The target was an FkbM methyltransferase domain-containing protein from Cyanophyceae. The site combined helices, strands and a polar connecting loop, and the binder was a 123-residue nanobody.

Target sequence: MSIKSRLKNLIHELSLQTYKKVSPDSFPAGWDVASDIERICHHQQPRIIFDVGANIGQTGSYFHQKFPQADILCFEPIKETFAQLSQKFADNQRIRCFPIAFGEQPSEKTIILNSNSQQNSLTEALNRPIDENQGQSTDKTEAITIDSLDNFCQAQGIDRIDLLKMDTEGYELQVLAGATNFLEERKIAMILSEVGFRPSDFRHTFFTKIYDQLYQKGFRFNGLYDLSYWSPYPYEGLIYCNALFVNANLIKNRFY

Starting nanobody: EVQLVESGGGVVQPGGSLRLSCAASGFTSNSPIFYWYRQAAGIERELIASIGTADIIFYVDSVKGRFTISRDNSENTMYLQMNSLRAEDTGLYYCTAKPLRLLEPPDGKGVYWGQGTLVTVSS

Co-folded model of the target and the binder:
Amino acid sequence: MSIKSRLKNLIHELSLQTYKKVSPDSFPAGWDVASDIERICHHQQPRIIFDVGANIGQTGSYFHQKFPQADILCFEPIKETFAQLSQKFADNQRIRCFPIAFGEQPSEKTIILNSNSQQNSLTEALNRPIDENQGQSTDKTEAITIDSLDNFCQAQGIDRIDLLKMDTEGYELQVLAGATNFLEERKIAMILSEVGFRPSDFRHTFFTKIYDQLYQKGFRFNGLYDLSYWSPYPYEGLIYCNALFVNANLIKNRFY
Amino acid sequence: EVQLVESGGGVVQPGGSLRLSCAASGFTSNSPIFYWYRQAAGIERELIASIGTADIIFYVDSVKGRFTISRDNSENTMYLQMNSLRAEDTGLYYCTAKPLRLLEPPDGKGVYWGQGTLVTVSS
Repeated sequence: MSIKSRLKNLIHELSLQTYKKVSPDSFPAGWDVASDIERICHHQQPRIIFDVGANIGQTGSYFHQKFPQADILCFEPIKETFAQLSQKFADNQRIRCFPIAFGEQPSEKTIILNSNSQQNSLTEALNRPIDENQGQSTDKTEAITIDSLDNFCQAQGIDRIDLLKMDTEGYELQVLAGATNFLEERKIAMILSEVGFRPSDFRHTFFTKIYDQLYQKGFRFNGLYDLSYWSPYPYEGLIYCNALFVNANLIKNRFY
Repeated sequence: EVQLVESGGGVVQPGGSLRLSCAASGFTSNSPIFYWYRQAAGIERELIASIGTADIIFYVDSVKGRFTISRDNSENTMYLQMNSLRAEDTGLYYCTAKPLRLLEPPDGKGVYWGQGTLVTVSS
């Protein structure tokens, strides 16, 4: 973690403590995505949150701290990572964990796991052909379960999502493709997606592609959070961030 | 009404074996995630094993290779086979269950706890 990241985290933690004790509504706009979401929701809180690409649960913990009455569903397809996620929330009354990925249609795929976890993006792993001989020697393989968001919600009896967080390291468009009915039937009020700013970056889905898809589904772009720049050359621009999209009519109907 | 009932605790010599059971009732689904916790005297409870969907299993290092968690979905029962028991395994063992579906438990709880079953490893 860089010195900048440590300082940003410290400022955030200090502001959060002050928020909770003195003035939870005084957090500046654009500083804290959960505070901005609460403001967008007319000082109410989202009740059903999907954390797609939950990893070891850092985003789930953040949203639970901010929205303690929300039901949070965390989705992480990698078994070792899922085990850590499930343990983290084992005693949590509001967070449920699922060992699945979301994509266009239900399927099961075998992927090759690299010991370097930063090179194990779901997009890269799903698109790489598996060498029959390589899988027998030193490479670790794993079967993962893929569902569609539409199919999952139908099976669970879920008919609304207040906040959909997507951080699937380049698989975000496939998640959206599996949510066509939920998007068209206006059942998702807000989407917070990790986005990239370089078309050749297969670890981050290009911002304009996500923007265009969500614009066609009635979402409006609302803000950027957690900005990451090139280091040591920040003048070369933004690498990735989280982008918030809001269906204004649905927000008005649910919270106003 | 959801209930978890542990059984199978008892007194055993070092190197011995015990099998704990956790019978779950009152779930409308057959597939909660099950956890085992243990609590030694004067120590906080610790998670020691879990079994989830798709048979995703976790063990802490201190029990790995000696304990085996399993489940019988037709009876909604979880088991913990404990082999090569040591004195430090002595404690109160709790079963917990975590429902996977939002609409299932009727009373809205996200985690259920049993009363515990005592395991004593002594010569």

All structures were computed, and each change's effect was inferred from the predicted interface rather than measured. Numbering is sequential along each chain, with no antibody scheme applied.

At the start, the binder's CDR3 lay along target residues F89 to F98, CDR2 sat near target K79, F82, Q87 and P99, and CDR1 reached target S86 and A90. Each mutant was made from, and compared with, the best design so far, the incumbent.

Following G110A, the nanobody was predicted to bind much more weakly. In CDR3, G110 had made a backbone hydrogen bond to target Q93, whereas the mutant could not be placed reliably. Alanine adds only a methyl group, so the position may have lacked room or needed a backbone shape that favors glycine.

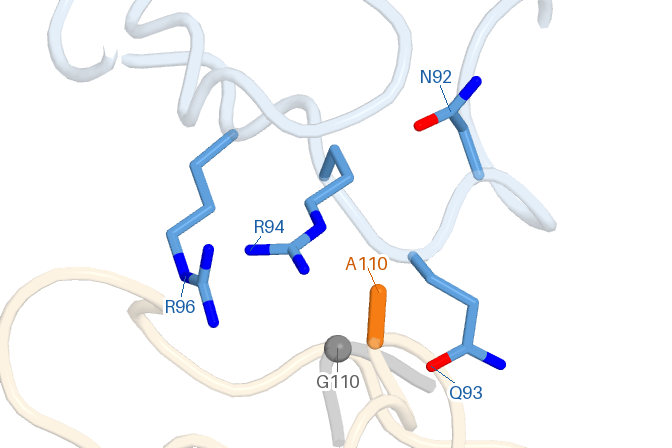
G110A laid onto the earlier pose, with the old residue gray, the new one orange, and target N92, Q93, R94 and R96 blue. Dashes in these pictures mark polar contacts in a single prediction; the discussion ignores those that don't recur across predictions.

When G110Y was introduced, the modelled complex was weaker. No dependable pose remained in which to check the bond to target Q93. Tyrosine cost less than alanine had, which suggested that losing glycine mattered more than the size of its replacement.

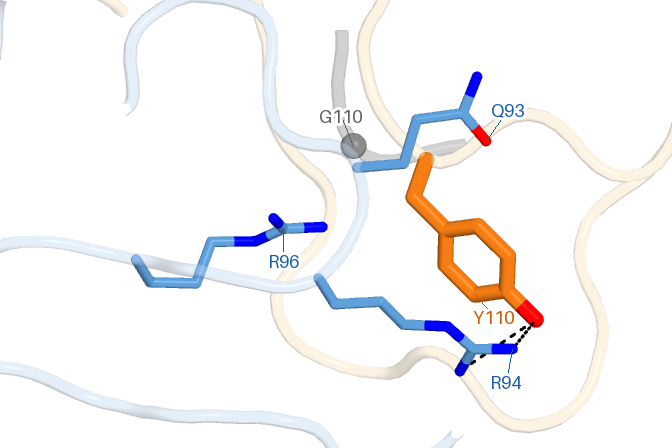
G110Y beside target Q93, R94 and R96.

The predicted effect of Y35V on binding was unfavorable. This CDR1 tyrosine had hydrogen-bonded to target S86, including its backbone, and rested against target A90. The mutant's placement was uncertain, but valine, short and without a hydroxyl, probably could not supply those contacts.

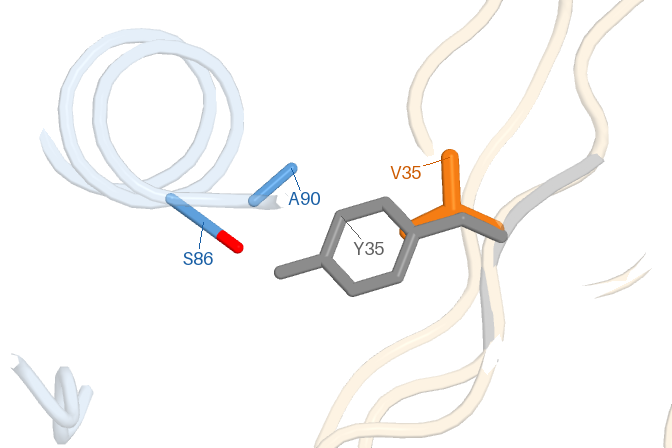
Y35V laid onto the earlier pose, with target S86 and A90.

The outcome of V111Y was a large predicted loss of binding. V111 in CDR3 had fitted against target D91 and Q93, with a backbone hydrogen bond to the latter. The mutant had no convincing pose, perhaps because the bulky ring kept the two loops apart.

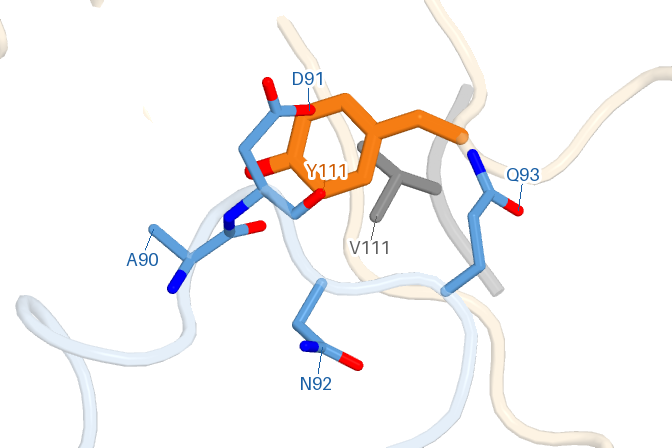
V111Y laid onto the earlier pose, with target A90, D91, N92 and Q93.

Following P99L, computed binding was far weaker. The binder's P99, in CDR3, had hydrogen-bonded through its backbone to target R96, and the mutant lacked a settled pose. Leucine can offer the same carbonyl, so the likelier loss was the stiffness that proline gave the loop.

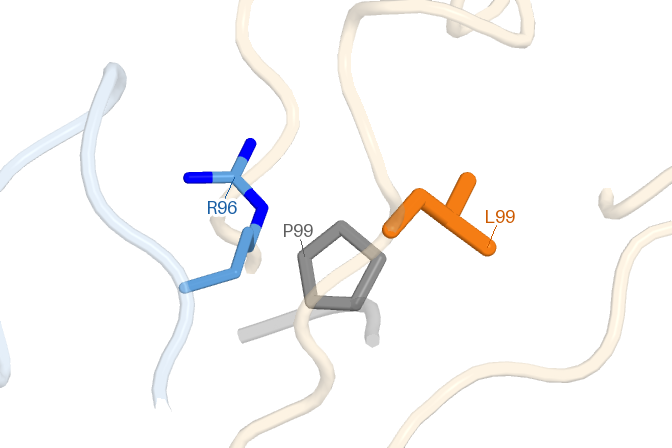
Binder P99L beside target R96.

With L100F introduced, the predicted complex was much weaker. The CDR3 leucine had leaned on target F98, and no trustworthy arrangement emerged with phenylalanine. Two aromatic rings can pair well, but a larger, flatter side chain may not have fitted where the branched one did.

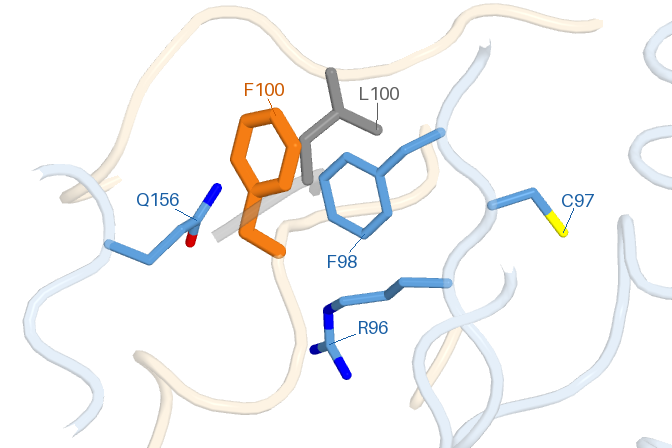
L100F laid onto the earlier pose, with target R96, C97, F98 and Q156.

The computed effect of G110S was strongly unfavorable. The pose containing the backbone bond to target Q93 again gave way to an uncertain one. Small nonpolar, aromatic and small polar replacements had all fared worse, consistent with a need for glycine's backbone freedom.

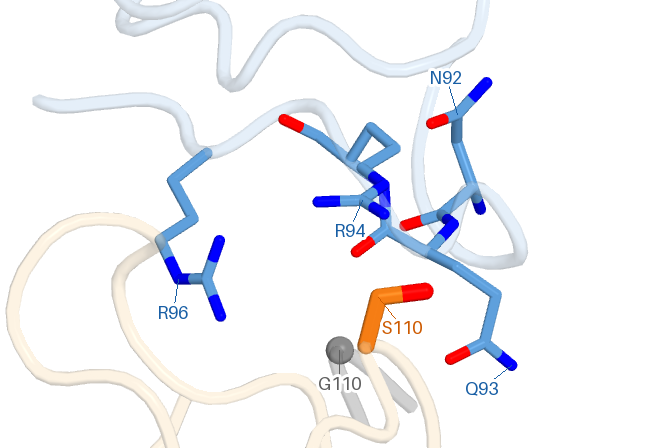
G110S laid onto the earlier pose, with target N92, Q93, R94 and R96.

The outcome of F58Q was a large loss of modelled binding. F58 in CDR2 had lain against target Q87, while the mutant could not be positioned with confidence. Glutamine offers hydrogen bonds, but these apparently did not make up for the ring's broad packing surface.

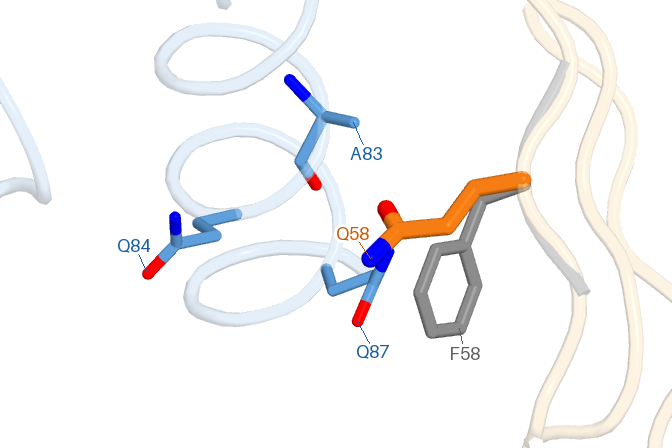
F58Q laid onto the earlier pose, with target A83, Q84 and Q87.

Following A54L, the nanobody was predicted to bind more strongly. The CDR2 alanine had made no consistent contact, whereas leucine reached A155 on a target helix. Binder Y35 lost its hydrogen bond to the backbone of target S86, but the added nonpolar contact plausibly outweighed that. This mutant became the incumbent.

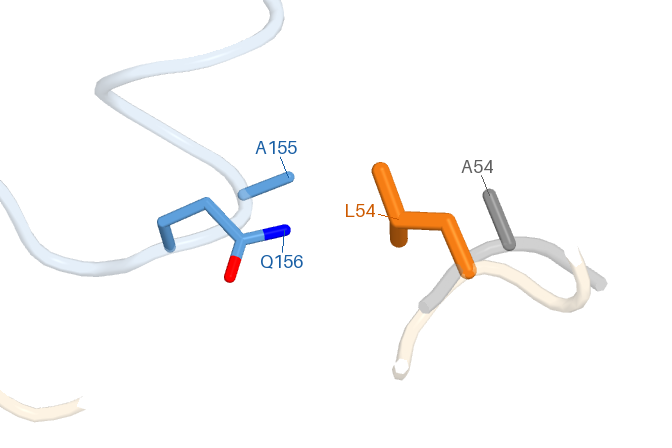
A54L with target A155 and Q156, the old binder laid onto the new pose.

When G108S was added, the modelled complex was far weaker. G108 in CDR3 had no regular partner on the target, and the mutant's pose was unreliable, so contacts did not explain the result. Glycine may have been helping the loop turn.

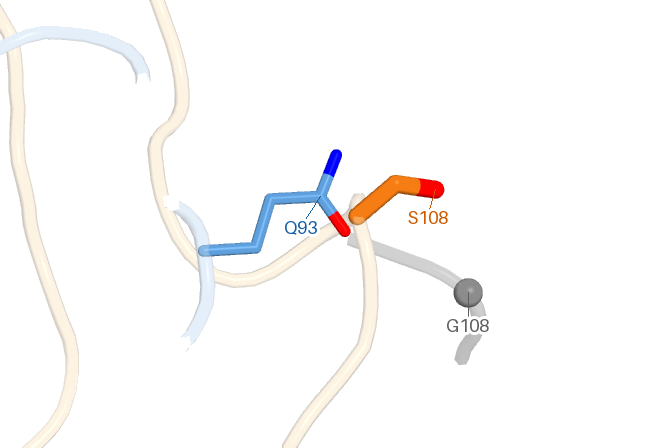
G108S laid onto the earlier pose, with target Q93.

The predicted effect of I33N was favorable. In CDR1, isoleucine had pressed against target F98, while asparagine only grazed target S86, R96 and C97. Such light contact did not account for the gain, although a small amide might suit those polar side-chain and backbone groups better. I33N joined A54L in the incumbent.

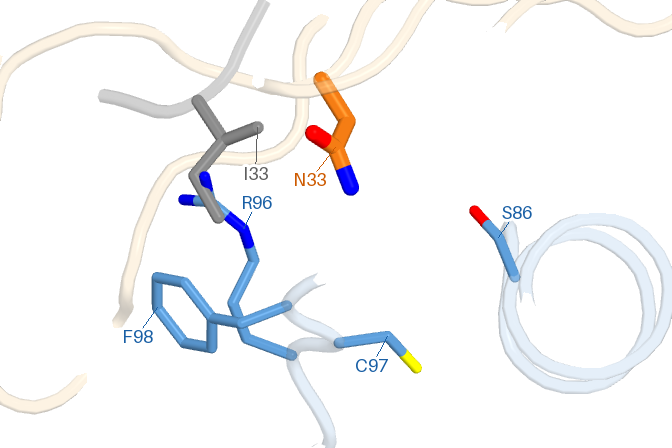
I33N among target S86, R96, C97 and F98.

The outcome of T53L was a steep drop in predicted binding. The CDR2 threonine had sat against target P99, and the mutant had no well-defined placement. Leucine had helped next door, but here it may have been too large, or the hydroxyl may have been missed.

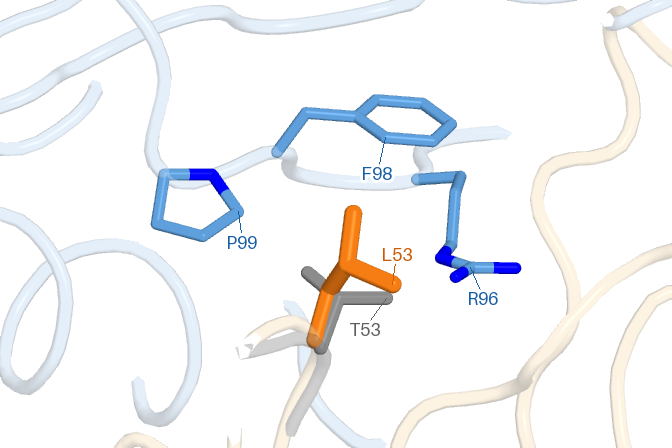
T53L laid onto the earlier pose, with target R96, F98 and P99.

Following S29F, the nanobody was expected to bind far more weakly. S29 in CDR1 had made no lasting target contact and the mutant gave no reliable pose, leaving the cause unclear. A large hydrophobic ring could have altered the loop's shape.

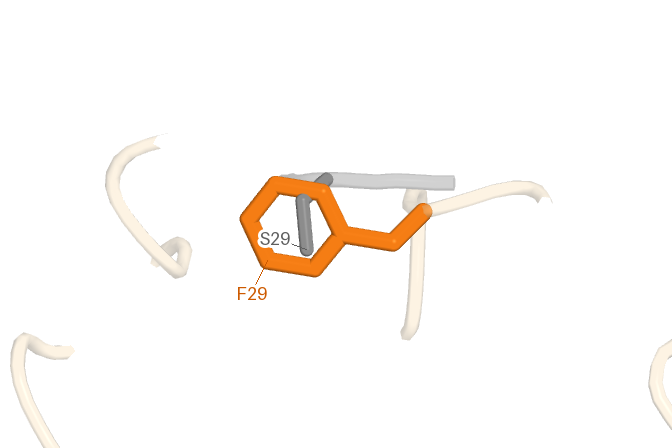
S29F laid onto the earlier pose, with no target residue close enough to draw.

When F58Q was introduced again, now alongside I33N/A54L, the predicted complex was weaker. This time a pose held, with glutamine against target A83 in place of the ring's contact with target Q87. The penalty was smaller than before, possibly because the retained changes steadied the interface, but phenylalanine stayed.

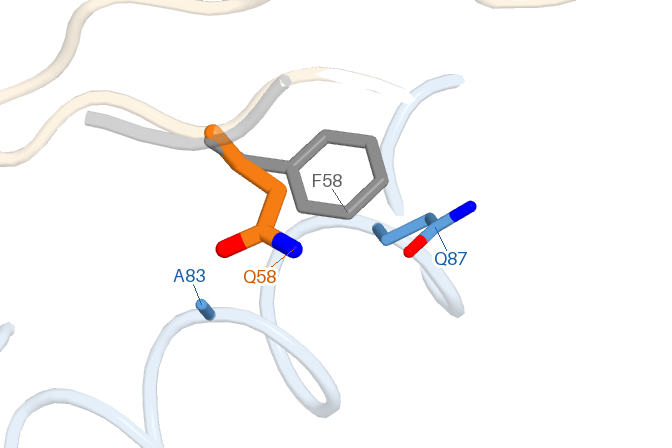
F58Q beside target A83 and Q87.

The modelled effect of I56P was strongly unfavorable. I56 in CDR2 had nestled against target K79, F82 and P99, and the mutant found no dependable position. Proline shortens the side chain's reach and constrains the backbone, either of which could have undone that packing.

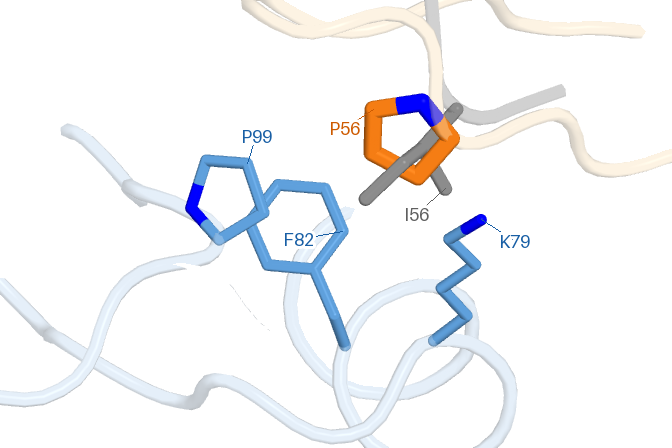
I56P beside target K79, F82 and P99.

The outcome of I56Y was a predicted gain in binding. The pose shifted, and where isoleucine had touched target K79, F82 and P99, tyrosine lay against target F98, P99, I100, T145 and F152 and hydrogen-bonded to D147. A ring with a polar tip seemed well matched to this largely hydrophobic patch with an acidic neighbor.

Elsewhere, binder Y35 lost its contacts with target S86 and A90, and binder L47 left target Q87. In exchange, framework Y37 met target A90, framework R45 made a backbone hydrogen bond to target Q87, and binder L54 settled back against target A155. The gain may therefore have reflected the whole rearrangement. The change was kept.

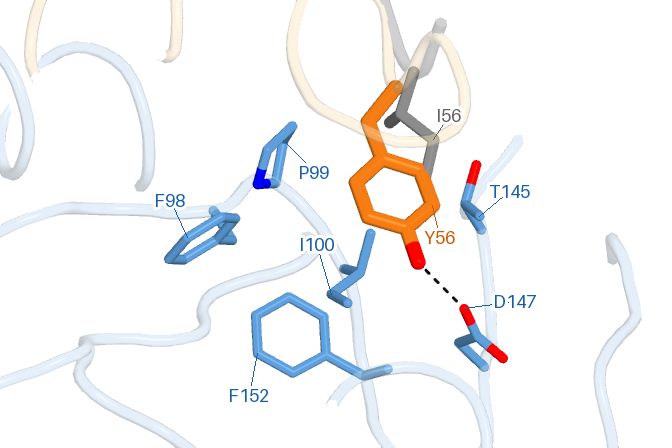
I56Y with target F98, P99, I100, T145, D147 and F152, the old binder laid onto the new pose.

The best design overall was I33N/A54L/I56Y. Its predicted binding was far better than the starting nanobody's, and its interface was modelled with moderate confidence.

Final nanobody: EVQLVESGGGVVQPGGSLRLSCAASGFTSNSPNFYWYRQAAGIERELIASIGTLDYIFYVDSVKGRFTISRDNSENTMYLQMNSLRAEDTGLYYCTAKPLRLLEPPDGKGVYWGQGTLVTVSS

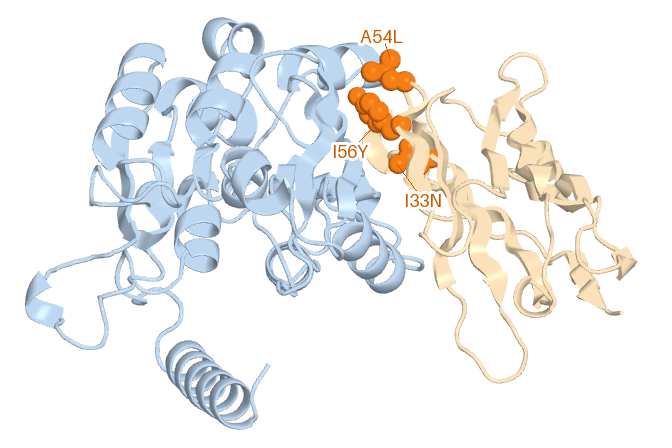
The whole final complex, target pale blue and binder pale orange, with the I33N/A54L/I56Y side chains as orange spheres.

Against this target, the predictions favored a CDR2 with tyrosine at 56 for the target patch around F98, F152 and D147, leucine at 54 to reach target A155, and phenylalanine at 58, which ended up against target K79, F82, A83 and P99. Small polar residues suited binder positions 33 and 53: in the final model, N33 hydrogen-bonded to target R96 and the C97 backbone, and T53 to target Q156.

In CDR3, they favored keeping proline at 99, leucine at 100, glycine at 108 and 110, and a compact valine at 111 against target D91 and Q93. Binder K98 hydrogen-bonded to the target backbone at F89, N92 and I95, while framework R45 and W113 engaged target D91 through a salt bridge and a hydrogen bond, though none of these three was varied. The changes to avoid in the binder, as modelled, were replacing either of those glycines or P99, adding bulk at 29, 53, 100 or 111, putting proline at 56, and giving up the ring at 58 or, at least in the starting pose, at 35.